# Fitting a helical minibinder to a sigma subunit

A helix-borne phenylalanine sits at the heart of this site on RNA polymerase subunit sigma, within reach of both helices of a 63-residue minibinder. All structures and binding effects described here are computed, and none has been measured.

Target sequence: MNGESALAPDAEDTALLARIATGSEAAMGVFYHRHEARVYAFVMQRLGNAADAAEVLNEVMLEVWRSAKHFAGRAKVTTWLLGIAHNRSIDLLRRRGRRAADSLDFDVVDDRPDPGPAAVAHAQNGEYIRRCMHGLPEAQRQVVHLTFFEDLPYGEIAEILSIPEGTVKTRMFHARKALAQCLEQLGARP

Starting binder: MTLEELKENIRILKVERLIIFVYKVKEPGYNDPDKQAELPDEVKAELRKEIKKLEEEYERENA

This is the structural model for those sequences.
């Protein structure tokens, strides 16, 4: 029994889609639970609103149910899925007359770090990254998210977002500079 | 380790690797935009190794 195949997640997803295409509600449930967090996190980078992200998640999963039989297998299932999520989140913003979240709202509370022990400051790196990511323009935040939290190569990111690969590289370059400035101001160190 | 602990540890690793990526371009040799285009793959290779170790530990404990 191979418990750690690098290909098992995509092969398992492909098998689930085949079962969904024949009408298996059980396979759809498994697929939903496997990918729910991924889709939600991705659309939140654009939408910045939990209710909207939940609505798009439901729309994405309905489209999976309806379209599974048309999956051609030319891309990874996750690339195909996130492409659907990309399109559905744009459609929601258009329907609601809203813009993508260029800078996620931060709390109005002044959140200066306490001058506690260095160990407490280092334990806060996750919160500092969240804060710095929220300050990025949406387009930059998306490419950082897909690169590091979804572990996708630039070519797949370009496909998901329907942009040239050179644009992905440029967005990543600017995002890195903005994140460095933000993290230095917050005192974050590896 | 529970499944939720595994997921949280993986998230922590991704955050730490992003911070390394952000600061690594300050090192000599990474000022070149062409080399910066390759930087995420280099940083992510180490991340994958660490994630695999965590996943193997989880599987051993739950075998």
């Amino acid at each position: 029994m191979n418990g750690e195949s690098a290909l098992a997640p995509d092969a398992e997803d492909t098998a689930l889609l085949a079962r969904i295409a024949t009408g298996s509600e059980a396979a759809m449930g498994v697929f939903y639970h496997r990918h729910e967090a991924r889709v939600y996190a991705f659309v939140m980078q654009r939408l910045g609103n939990a209710a909207d992200a939940a609505e798009v998640l439901n729309e994405v999963m309905l489209e999976v149910w309806r379209s599974a039989k048309h999956f051609a297998g030319r891309a990874k299932v996750t690339t195909w899925l996130l492409g659907i999520a990309h399109n559905r989140s744009i459609d929601l913003l258009r329907r609601r007359g809203r813009r993508a979240a260029d800078s996620l709202d931060f709390d109005v509370v002044d959140d200066r770090p306490d001058p506690g022990p260095a160990a407490v400051a280092h334990a806060q790196n996750g919160e500092y990254i969240r804060r710095c990511m929220h300050g990025l323009p949406e387009a930059q935040r998306q490419v950082v998210h897909l690169t590091f939290f979804e572990d996708l190569p630039y070519g797949e990111i370009a496909e998901i977002l329907s942009i040239p690969e050179g644009t992905v590289k440029t967005r990543m370059f600017h995002a890195r500079k903005a994140l460095a400035q933000c993290l230095e101001q917050l005192g974050a160190r590896p | 380790m529970t499944l939720e602990e595994l997921k949280e540890n993986i998230r922590i690793l991704k955050v730490e690797r992003l911070i390394i990526f952000v600061y690594k371009v300050k090192e000599p040799g990474y000022n070149d935009p062409d080399k910066q285009a390759e930087l995420p793959d280099e940083v992510k290779a180490e991340l994958r190794k660490e994630i695999k170790k965590l996943e193997e530990e989880y599987e051993r404990e739950n075998a």

That residue is the target's Phe148, part of a hydrophobic surface with Ile129, Val144, Phe149, Leu179 and Leu183. The binder's first helix lies along this surface, while its second offers Lys44 and Arg48 to target Asp151. Each mutant is made from the current lead and compared with it, beginning with the starting binder.

Mutant 1. What do K14V, L18W and R48H do together? Prediction: the modelled interface deteriorates sharply. In the current lead, Lys14 hydrogen-bonds to the backbone of target Phe149, Leu18 nestles into the hydrophobic surface, and Arg48 pairs with target Asp151. The mutant cannot be placed reliably. Tryptophan may be too bulky, but the blame cannot be divided.

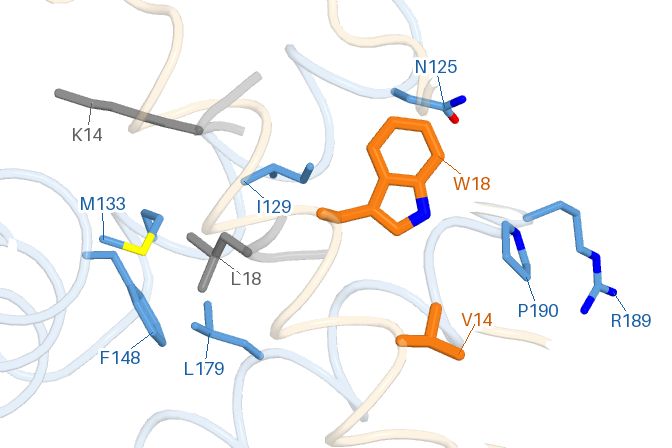
L18W and K14V near target Ile129 and Phe148, with old side chains gray, new ones orange and target residues blue. These views use one predicted model apiece and draw its polar contacts as dashes; only those that persist from model to model count as bonds in the text.

Mutant 2. How does V15N fare in the first helix? Prediction: it is neutral and is not kept. Valine touches target Asn125, Ile129 and Phe149, whereas asparagine retains only Ile129, suggesting that this position does not depend on hydrophobic packing.

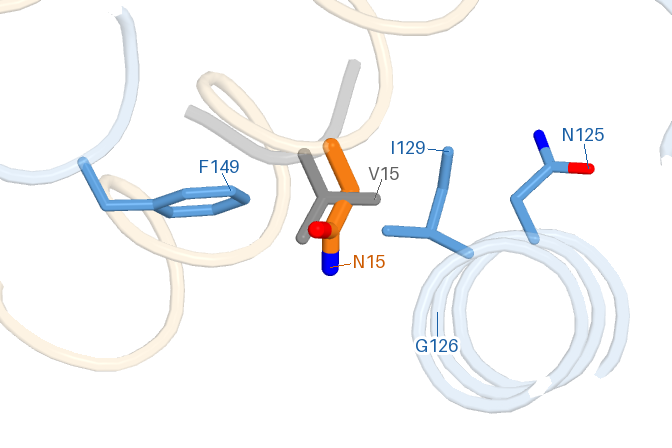
V15N beside target Asn125, Ile129 and Phe149.

Mutant 3. What about K14Y, one position earlier? Prediction: the calculation strongly disfavors it. Lysine rests against target Phe149 and bonds to its backbone; with tyrosine, no dependable binding pose emerges. A rigid ring is probably a poor substitute for a flexible, charged chain here.

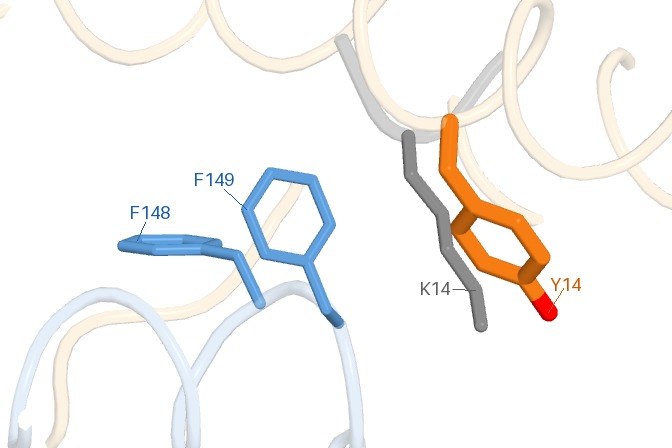
K14Y with target Phe148 and Phe149.

Mutant 4. What happens with V15M? Prediction: it is tolerated, leaving the current lead in place. Methionine keeps target Ile129 and Phe149 and trades Asn125 for Gly126. Binder Glu16 also reaches target His122, without evident benefit.

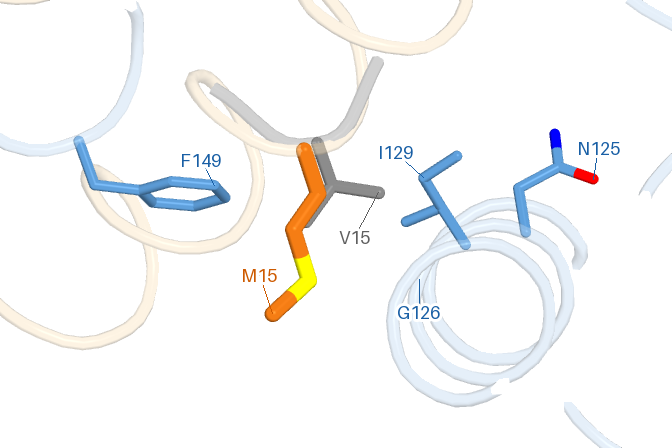
V15M among target Gly126, Ile129 and Phe149.

Mutant 5. How does the first helix respond to V22Y? Prediction: the replacement is severely damaging. Valine fits against target Leu179, Ala180 and Leu183 while its backbone hydrogen-bonds to Arg176. The mutant finds no convincing placement, plausibly because tyrosine cannot fit where the helices approach so closely.

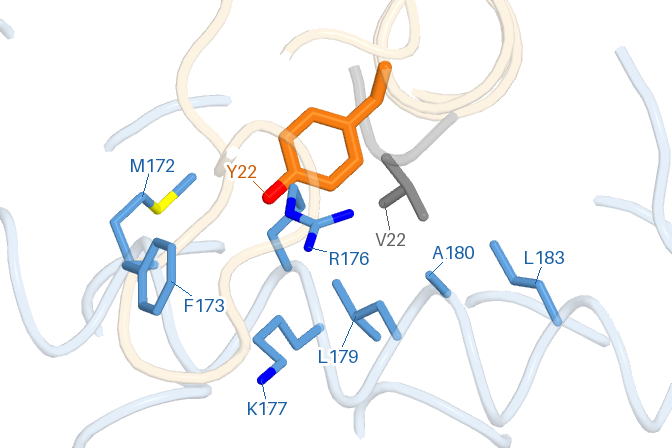
V22Y laid onto the current lead's pose, near target Arg176, Leu179, Ala180 and Leu183.

Mutant 6. What follows from K14V, L18E and Y23R? Prediction: expected affinity decreases greatly, and the pose becomes uncertain. Binder Tyr23 ordinarily lies against target Leu183 and Pro190 and bonds to the Ala188 backbone. Losing that ring could hurt, as could removing Lys14 or burying a charge at position 18.

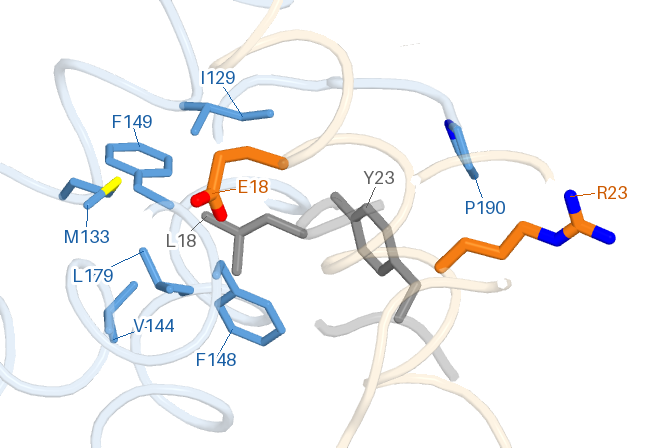
L18E and Y23R with target Val144, Phe148 and Pro190.

Mutant 7. How do L18I, I19V, F21A and R48P combine? Prediction: the modelled interface deteriorates. The binder shifts, with position 18 losing target Val144, position 19 losing Asn125 and position 21 losing Met172. Proline removes a salt bridge to target Asp151 and may strain the second helix. Any of these could contribute.

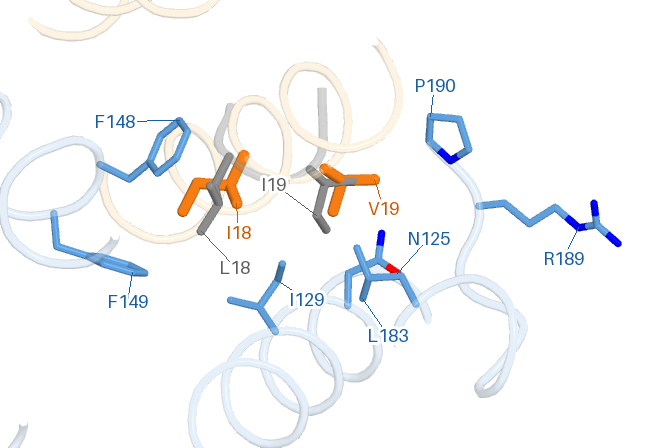
L18I and I19V near target Asn125, Ile129 and Phe148.

Mutant 8. What comes of L18F, V25A, Q36R and E56K? Prediction: the calculation favors the set, which becomes the current lead. Phe18 keeps leucine's partners and adds target Leu179. Ala25 and Arg36 still touch target Arg176 and Phe173, respectively, and position 56 has no stable contact before or after. Binder Ile19 and Ile20 gain packing at the target's chain end, while Lys14 and Val15 let go of Phe149. No single replacement can be credited.

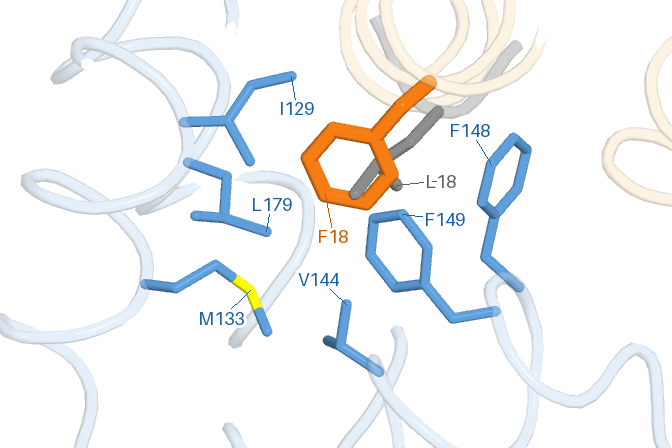
L18F among target Val144, Phe148, Phe149 and Leu179.

Mutant 9. What does L47K do in the second helix? Prediction: it is strongly deleterious. Leucine leans on target Phe148, but lysine makes no lasting contact and the binder shifts, separating its Phe18 from target Phe149. A charge probably suits this hydrophobic neighborhood poorly.

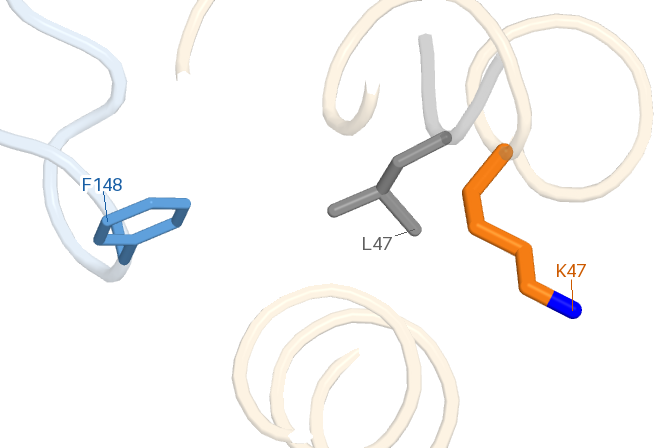
L47K beside target Phe148.

Mutant 10. And I19V, A25L, Y30F and E59I? Prediction: the modelled interface deteriorates markedly. The binder's loop residue Tyr30 touches target Phe173, Arg176 and Lys177 and bonds to the Phe173 backbone; phenylalanine holds none of these in the shifted pose. Val19 exchanges target Asn125 and Arg189 for Leu183, Leu25 stays on Arg176, and position 59 remains unengaged. The missing hydroxyl is a suspect, though it is not tested alone.

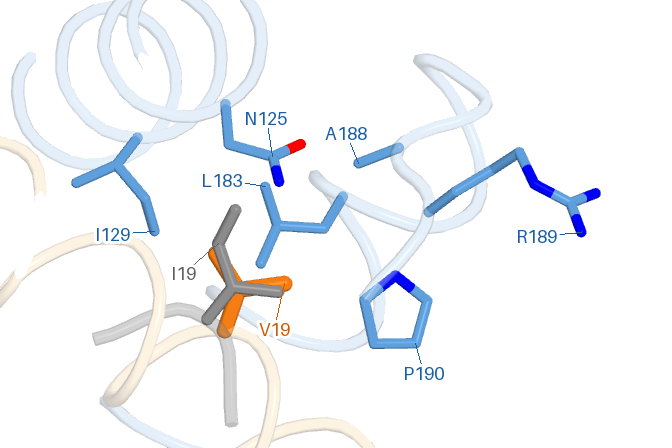
I19V near target Ile129, Leu183 and Pro190.

Mutant 11. Where do V15N, F18L and R36Q take the design? Prediction: computed affinity increases, making this the current lead. Asn15 swaps target Asn125 for Phe149, Leu18 swaps Leu179 for Met133, and Gln36 adds Arg176. Hydrogen bonds return between binder Lys14 and target Phe149, and between binder Val22 and target Arg176. Positions 18 and 36 are back to their starting residues, while V15N, V25A and E56K carry forward. V15N alone is neutral in the starting binder, so its share here is unclear.

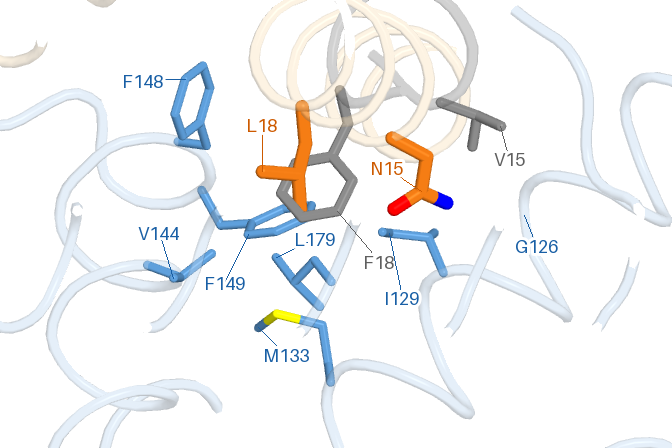
F18L and V15N with target Ile129, Met133 and Phe149.

Mutant 12. What is the effect of I19Y, V22L and V43I? Prediction: the combination is neutral and is not adopted. Tyr19 leaves target Asn125 and Ile129 and bonds to the backbone of Arg189 and Pro190. Leu22 loses target Ala180 and Leu183, and position 43 still only grazes Phe148. Gains and losses may cancel.

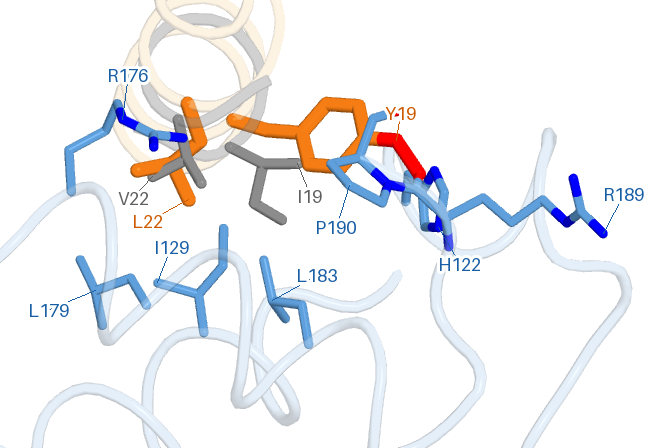
I19Y and V22L near target Arg176, Leu179, Arg189 and Pro190.

Mutant 13. How does Y23L fare? Prediction: it is heavily disfavored by the calculation, with no trustworthy pose. Leucine is hydrophobic, but it lacks both the ring that covers target Leu183 and Pro190 and a hydroxyl for the Ala188 backbone. Hydrophobicity alone appears insufficient.

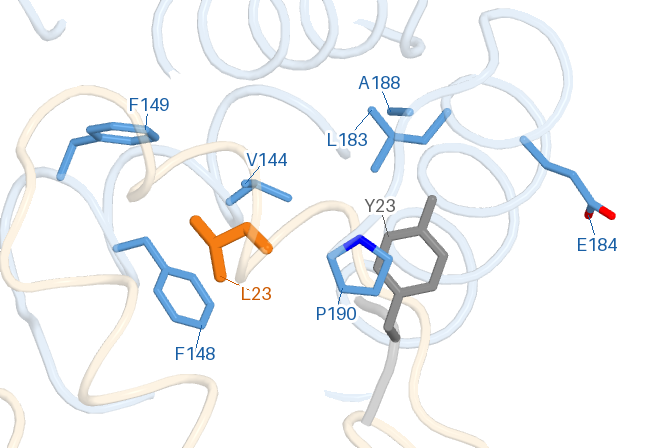
Y23L laid onto the current lead's pose, near target Leu183, Ala188 and Pro190.

Mutant 14. What does L18V change? Prediction: modelled affinity decreases steeply. Leucine reaches target Ile129, Met133, Val144, Phe148 and Phe149, whereas the mutant has no reliable placement. Valine, shorter and less suited to helices, probably leaves this pocket underfilled.

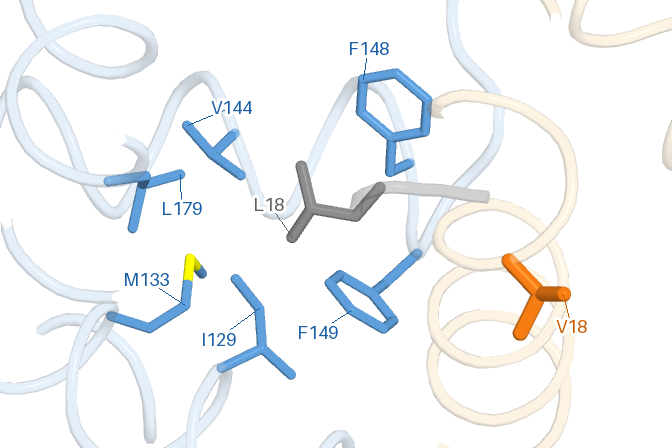
L18V laid onto the current lead's pose, among target Ile129, Val144 and Phe148.

Mutant 15. What results from K14R, N15M, R17M and Y23G? Prediction: together they are highly damaging. Arg14 bonds to the backbone of target Phe148 instead of Phe149, and positions 15 and 17 keep their contacts. Gly23 merely brushes target Pro190, giving up Leu183 and Ala188. Given mutant 13, losing tyrosine is the likeliest cause.

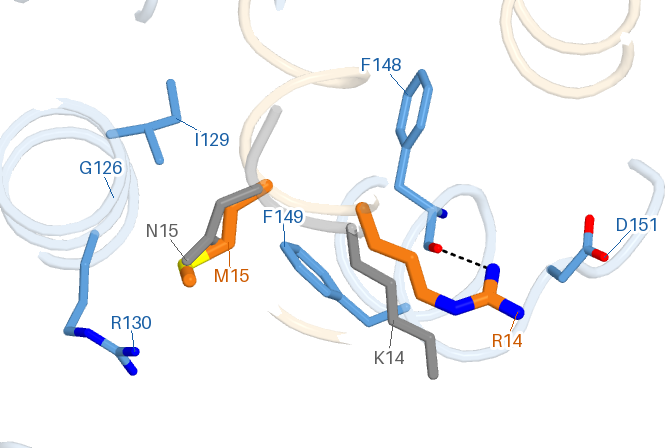
N15M and K14R with target Ile129, Phe148 and Phe149.

Mutant 16. How about E16K, L18G, A25M and L47P? Prediction: the modelled interface deteriorates drastically, leaving no credible pose. The replacements remove the glutamate bonded to target His122 and the pocket-filling leucine, and add bulk beside target Arg176. Glycine and proline may also destabilize the binder's helices.

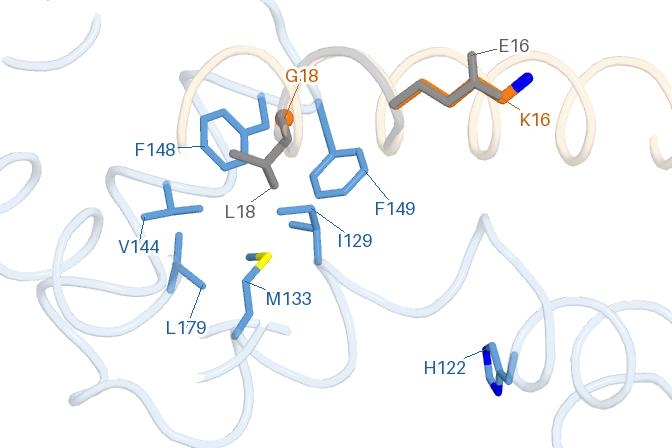
L18G and E16K near target His122, Val144 and Phe148.

Mutant 17. What does P40A do in the second helix? Prediction: it is beneficial and is kept. Proline touches target Thr147 and Tyr154, while alanine settles against Phe148. Binder Tyr23 gains target Glu184, although Leu18 loses Met133 and Gln36 loses Arg176. The new packing, or alanine's greater comfort in a helix, may explain the gain.

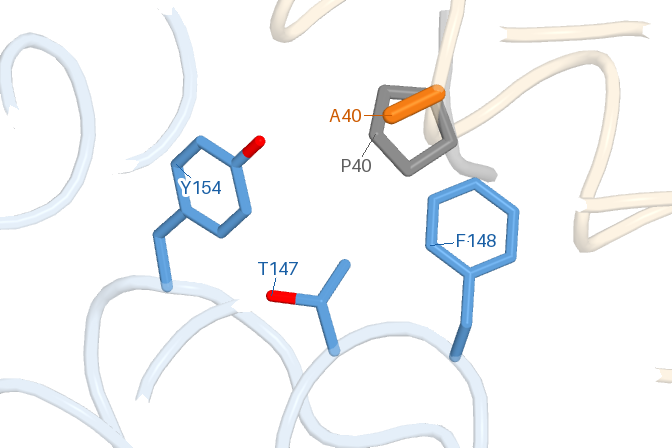
P40A beside target Thr147, Phe148 and Tyr154.

Mutant 17 is the best design overall. It carries V15N, V25A, P40A and E56K, and the calculation strongly favors it over the start.

Final binder: MTLEELKENIRILKNERLIIFVYKAKEPGYNDPDKQAELADEVKAELRKEIKKLEKEYERENA

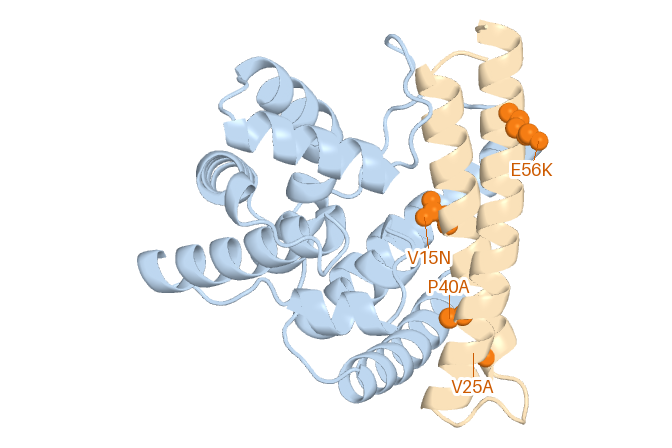
The final complex, with the target pale blue, the binder pale orange and side chains that differ from the start as orange spheres.

Against this target, the predictions favor a first helix with a well-fitted hydrophobic face. Binder Leu18 fills the pocket at target Phe148, Ile19 meets Ile129, Phe21 spans Phe148 and Met172, compact Val22 sits against Ala180, and Tyr23 supplies a ring and a hydrogen bond near Pro190. Phenylalanine at 18 and leucine at 22 are accommodated in combinations, and position 15 is permissive.

Around that face, the favored designs keep binder Lys14 beside target Phe149, Glu16 near His122, Lys26 opposite Glu184, and Lys44 and Arg48 opposite Asp151. They also retain the binder's loop Tyr30 and hydrophobic Leu47, and alanine is preferred to proline at 40. Single replacements argue against tyrosine at 14 or 22, valine at 18, leucine at 23 and lysine at 47. The combinations add a less certain warning against charging the pocket or putting glycine or proline into the helices.